Mutational analysis of a minibinder against a Campylobacterales cofactor biosynthesis domain

The target was a dinitrogenase iron-molybdenum cofactor biosynthesis domain-containing protein from Campylobacterales, or possibly one domain of it: MNRIVFPTNENMSYLSKVESSFEESNYLTVLDVTGQNITEVKLIKNTHPHTSDDIIKECKENHFNVLILPNKENLPIEELKENGTSVFIATEHKNVLSTFSDFVQDKLIKVK

The starting design was a helical minibinder of 72 residues: SILDYAERNGVTVEFPARTLATVRSEIARSGKYSREEAAEILSETVDLFFALAENAGKDTPLGRLEAAEANQ

The predicted pose of the binder on its target:
């Protein structure tokens, strides 16, 4: 099972807009994916991690495999990758549904 | 139906009726979508499941995640 994570301010599951900031959004919208199946969509309240170490710890403890957001600013990219979390760049002003569709189709840039 | 079509057409990703029901529920709950906008959102949801089915087994970011999980 893989967890695909989107920062969101709305409680509208697939229709929530993807927000720019992992740390500042109201929620994280999480898709649980096994193989090619979306097995669950979850809403998690954001803990607002203050440091790179806290971001890394949260992603590792919650088993977040992918973060998808428009802005990678202030994310510890290499440390996240070393701990099993990859970051992909979303197009601004799109919802979770459209953004995940882009990810499935390999249209998003992986941050290296 | 769309579920039957997706299952018949290849290396199948099961289409979870829950995802489509969730999207319909959020459309209704929001109250802000016209009939035409709702139809577009539902069409996009169906297109996602075709994309999942079409990309199954391909060397994509999602496919690499699945392969990495299987090797654990």
């Amino acid at each position: 099972m893989n967890r695909i994570v989107f920062p969101t301010n709305e409680n509208m599951s697939y229709l929530s807009k993807v927000e720019s900031s992992f740390e500042e959004s109201n929620y994280l919208t999480v898709l649980d994916v096994t193989g090619q199946n979306i097995t669950e969509v979850k809403l998690i309240k954001n803990t607002h991690p203050h440091t790179s170490d806290d971001i890394i710890k949260e992603c590792k403890e919650n088993h977040f495999n992918v973060l998808i957001l428009p802005n990678k600013e202030n994310l510890p990219i290499e440390e996240l990758k070393e701990n099993g979390t990859s970051v992909f760049i979303a197009t601004e002003h799109k919802n979770v549904l459209s953004t995940f569709s882009d990810f499935v189709q390999d249209k998003l840039i992986k941050v290296k | 139906s769309i579920l039957d079509y997706a299952e018949r057409n290849g290396v199948t990703v099961e289409f979870p009726a829950r995802t489509l029901a969730t999207v319909r529920s959020e459309i209704a709950r929001s109250g802000k979508y016209s009939r035409e906008e709702a139809a577009e959102i539902l069409s996009e949801t169906v297109d996602l499941f075709f994309a999942l089915a079409e990309n199954a087994g391909k060397d994509t970011p999602l496919g690499r995640l699945e392969a990495a999980e299987a090797n654990q």

The site comprised a target helix bearing L97, F100, F103 and V104, a loop from E10 to L15, a strand-and-loop segment from V33 to T39, and the N-terminus. All effects on binding were inferred from computed models of the complex, not measured. Residues below belong to the binder unless assigned to the target.

The first candidate, A56L, was predicted to underperform the starting design. In the loop before helix 4, leucine kept alanine's contact with target Q36 and added a backbone hydrogen bond to it, while T19 lost its hydrogen bond to target Y14. These changes did not clearly explain the decline.

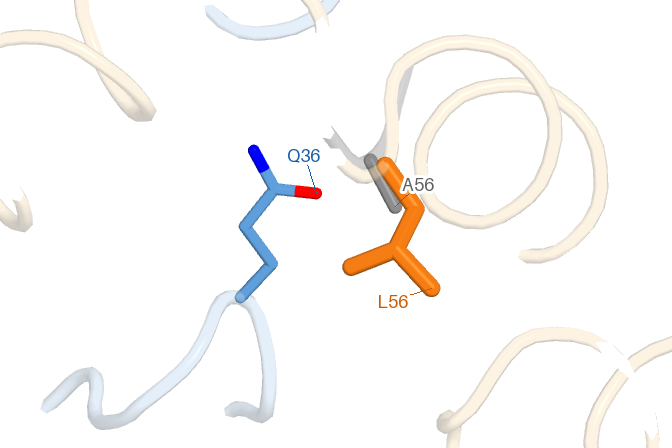
A56L beside target Q36, with the old side chain gray, the new one orange and the target blue. Each close-up shows one of several predicted models, with close polar atoms joined by dashes; the text goes by what most predictions agree on, which may be fewer bonds.

Together, V13I, T22I and L52F were predicted to make a poorer binder. In helix 2, position 13 stayed off the target and position 22 still lay against target Y14, although the T19 hydrogen bond disappeared. In helix 3, F52 reached beyond target Q36 and V104 to I38 and F100, so broader hydrophobic contact did not ensure improvement.

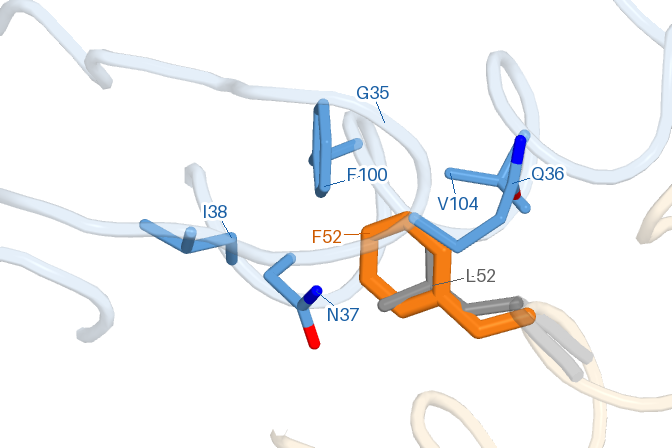
L52F among target Q36, I38, F100 and V104.

Computationally, the candidate carrying A56F, L62G and E69K bound less favorably than the start. In helix 4, G62 gave up leucine's packing against target Q36 and F103 for a backbone hydrogen bond to target D106, and K69 lost glutamate's hydrogen bonds to target M1 and N2. F56 added contact with target G35, and the binder shifted, possibly because helix 4 had lost its anchors.

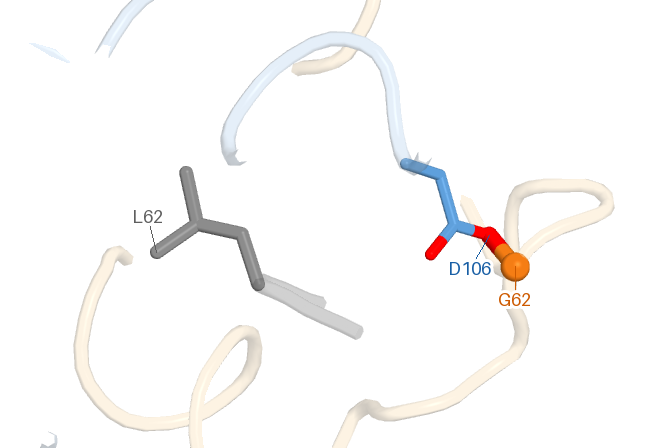
L62G near target D106, with the old binder laid onto the new pose.

With E69V alone, the modelled binder held the target less firmly. Glutamate had hydrogen-bonded to target N2 and the backbone of target M1, whereas valine only grazed them. F15 gained contact with target I38 and the T19 bond was again lost, but the likeliest cause was removing a hydrogen-bond acceptor beside the target's N-terminus.

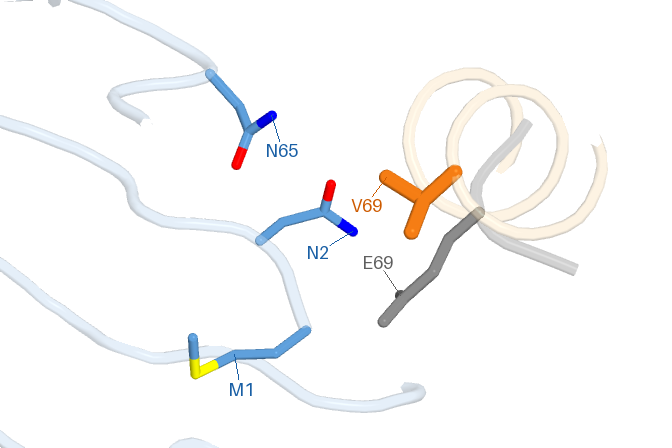
E69V beside target M1, N2 and N65.

The candidate with P16V was predicted to outbind the starting design and became the current lead. Neither residue made steady target contact from this helix 2 position, but nearby G10 and T12 gained hydrogen bonds to target N37. Removing proline's constraint may have let the backbone settle against the target. The T19 bond vanished here too, suggesting it was dispensable.

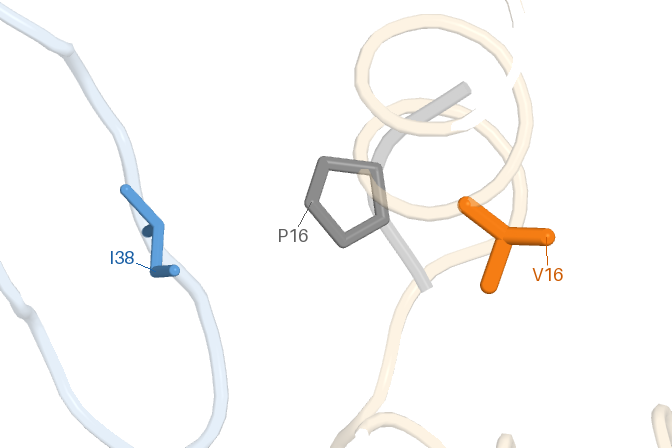
P16V with target I38.

Against the current lead, I27V, L65V and E66R were expected to weaken binding. Position 27 remained marginal to target L15, while V65 packed more closely on target N2, N65 and V66. R66 hydrogen-bonded to the backbone of target G35, replacing glutamate's bond to target Q36. Although R64 gained a salt bridge to target D106, T60 left that residue and E69 left target M1, losses that may have outweighed the gains.

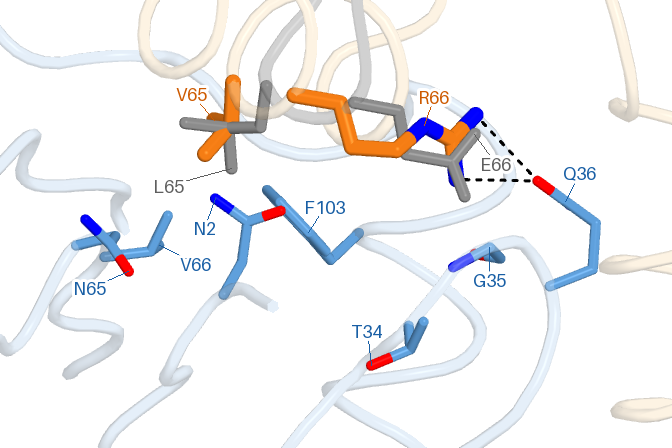
L65V and E66R near target N2, G35, Q36, N65 and V66.

In the models, the candidate carrying V13R, E66A and A67R bound comparably to the lead and was not retained. Neither arginine engaged the target steadily. A66 lost the hydrogen bond to target Q36 while L65 settled against target N2, suggesting that the glutamate was replaceable.

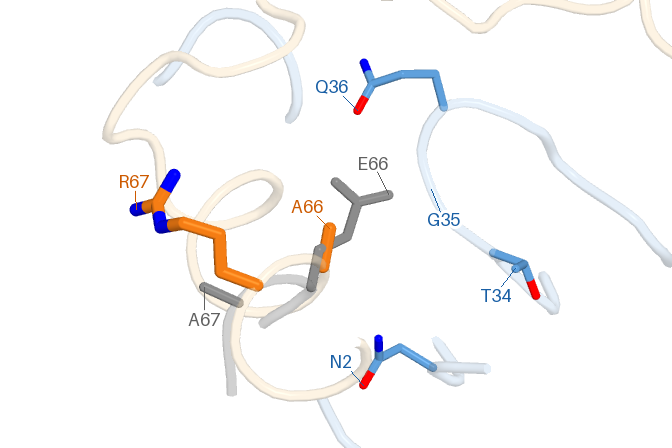
E66A and A67R near target N2, T34, G35 and Q36.

With R18K, E26L and L48F, the binder was predicted to hold the target about as firmly, and the lead stood. K18, like arginine, only brushed target T39, and L26 preserved packing on target M12, S13 and L15. In helix 3, F48 added target I38 to leucine's partners, target L97, F100 and S101. Losses elsewhere, including the E44 hydrogen bond to target S98, may have offset the gains.

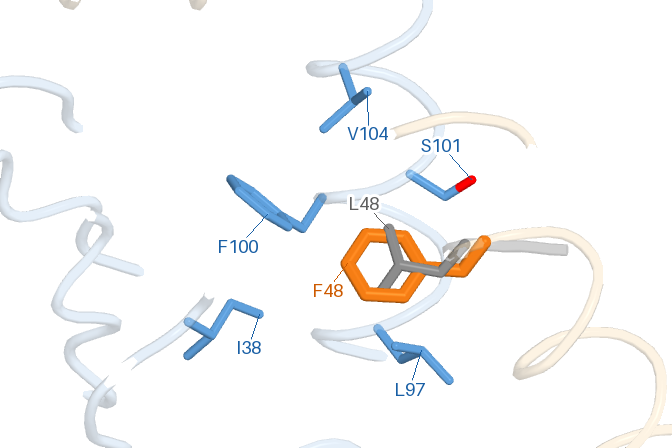
L48F among target I38, L97, F100, S101 and V104.

The candidate with S30L, L48K and A51L was predicted to fall far below the lead. It could not be placed reliably on the target, so its contacts were unknown. Previously, S30 had skirted target M12, A51 had met target Q105, and L48 had rested on target L97, F100 and S101. A charged lysine on that largely hydrophobic patch was a plausible cause, though it was not tested alone.

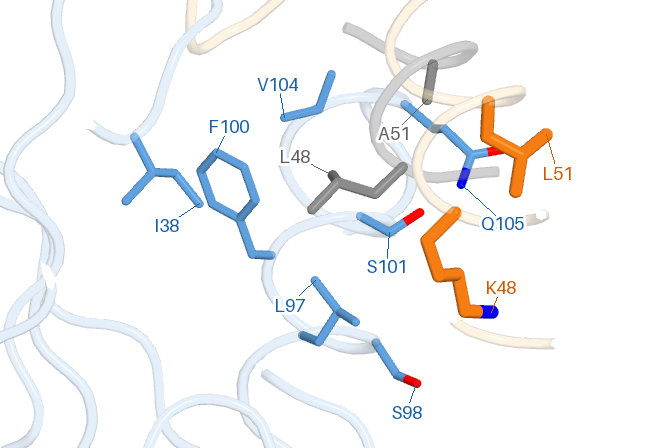
L48K and A51L with target L97, F100, S101 and Q105.

V13A was predicted to leave binding essentially unchanged and was not kept. Like valine, isoleucine and arginine before it, alanine found no steady target partner here.

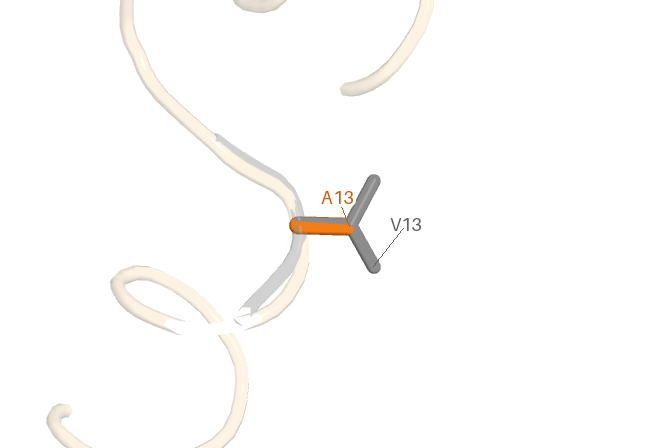
V13A, with no target residue close enough to draw.

Computationally, the F15Y candidate bound less favorably than the lead. From helix 2, phenylalanine had packed against target N37 and I38, whereas tyrosine met target N37 and T39. The added hydroxyl may have drawn the ring away from the nonpolar isoleucine.

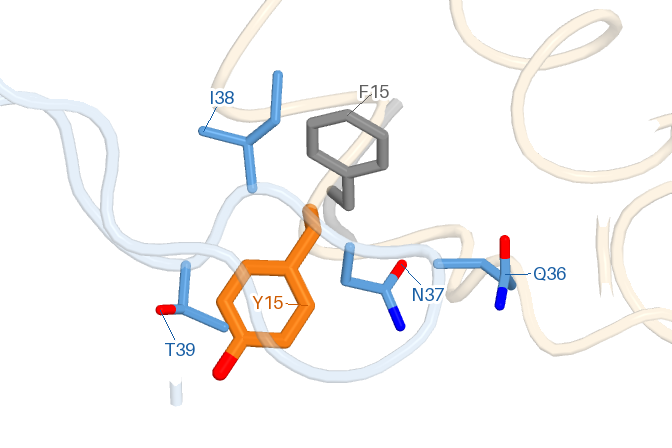
F15Y beside target Q36, N37, I38 and T39.

With A6F, S30A and E66V, the modelled binder held the target more firmly, and all three joined P16V in the current lead. Position 6 in helix 1 remained outside the interface, and position 30 still only skirted target M12. V66 kept contact with target G35 without the bond to target Q36, and L65 gained packing on target N2, while T12 and E69 lost some hydrogen bonding. Similar changes around position 66 had accompanied E66A without benefit, so the contacts did not explain the gain. Better packing or helix stability within the binder was one possibility.

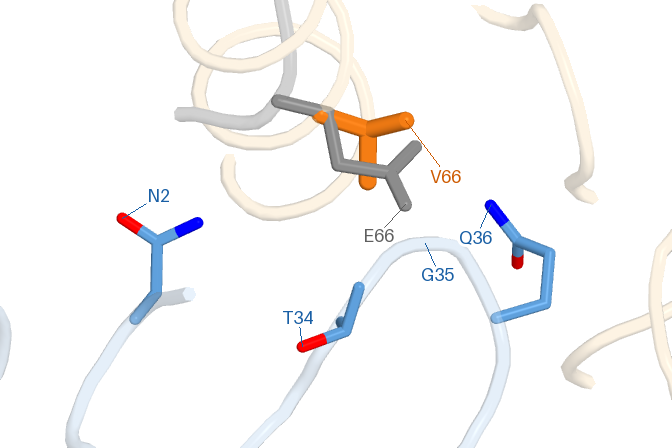
E66V beside target N2, T34, G35 and Q36.

The candidate combining L48F, L52Q and P61A was predicted to underperform this new lead. F48 again reached target I38, and A61 kept proline's contacts with target F88 and F103. Q52 stayed against target V104 but traded packing on target Q36 for a hydrogen bond to its backbone. Since L48F had appeared in a neutral combination, polarity at position 52 was a reasonable but unproven suspect.

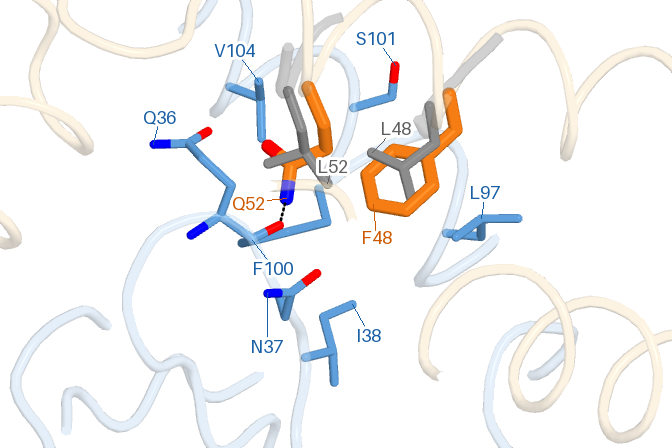
L48F and L52Q among target Q36, I38, L97, F100 and V104.

R18E, E26A and E69D were expected to leave affinity about level with the lead and were not adopted. E18 lost arginine's hydrogen bond to the backbone of target I38. A26 gave up hydrogen bonds to target S13 and Y14, retaining only contact with target L15. D69 preserved the bond to the backbone of target M1, consistent with a shorter carboxylate serving the same role.

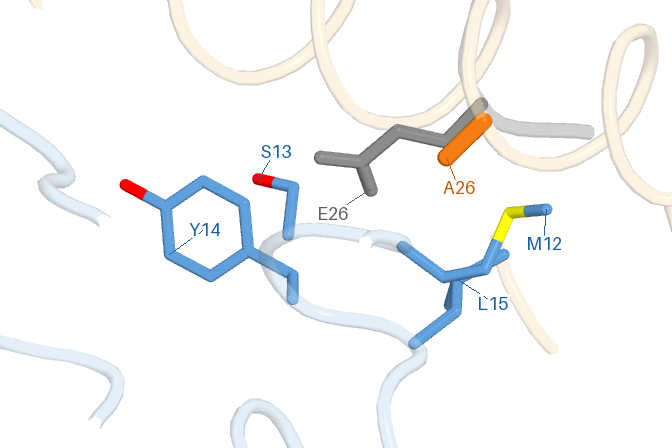
E26A beside target M12, S13, Y14 and L15.

In the models, the candidate carrying T12S, A21R and A51F bound much like the lead, which was kept. S12 maintained the loop's backbone hydrogen bond to target N37, and position 21 stayed off the target. F51 met target Q105 as alanine had, while L52 lost contact with target Q36, so the extra bulk brought no evident benefit.

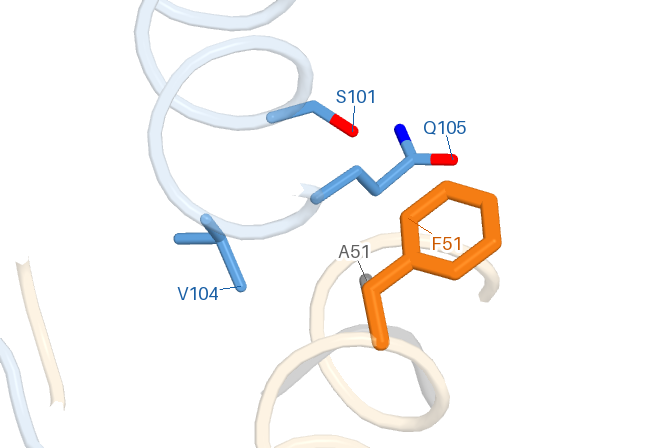
A51F near target S101, V104 and Q105.

With P61S, the binder was predicted to hold the target about as firmly, and the mutation was not carried forward. At the start of helix 4, serine kept proline's contacts with target F88 and F103 and replaced packing on target D106 with hydrogen bonds. These may have done little more than replace bonds to water.

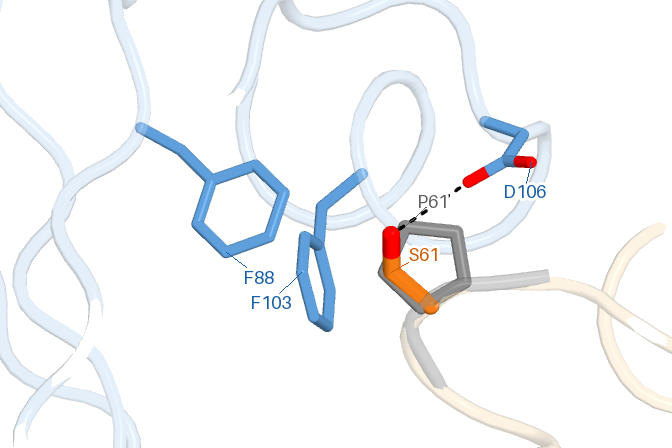
P61S beside target F88, F103 and D106.

The best design overall carried A6F, P16V, S30A and E66V, had a confidently modelled interface, and was predicted to bind far better than the start: SILDYFERNGVTVEFVARTLATVRSEIARAGKYSREEAAEILSETVDLFFALAENAGKDTPLGRLVAAEANQ

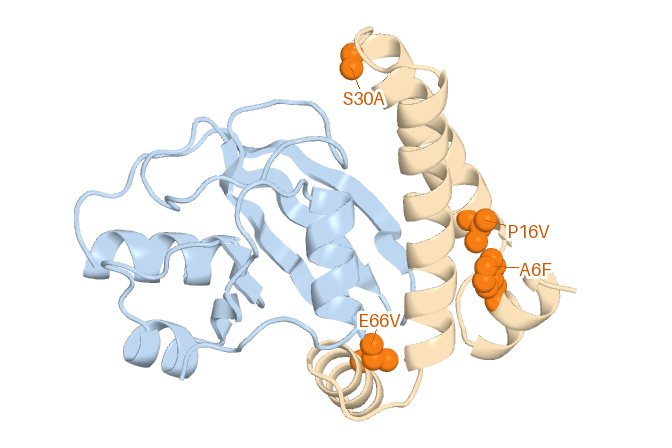
The final complex, with the target pale blue, the binder pale orange and the side chains that differ from the start as orange spheres.

Overall, the predictions favored a nonpolar center, with L48, L52 and L62 against the target helix from L97 to V104, and F15 against target N37 and I38. Around it, they favored backbone hydrogen bonds from positions 10 and 12 to target N37, which appeared when valine replaced P16, and an acidic residue at position 69 beside target M1. F6, A30 and V66 were favored as a set. T19, T22 and V23 covered target Y14, while positions 13 and 61 accepted single substitutions and positions 18 and 26 varied within neutral combinations.

The models argued against proline at 16, tyrosine at 15, leucine at 56 and valine at 69. With less certainty, because other mutations accompanied them, they also disfavored lysine at 48 or 69, phenylalanine or glutamine at 52, glycine at 62 and arginine at 66. Added contacts alone were a poor guide to predicted binding.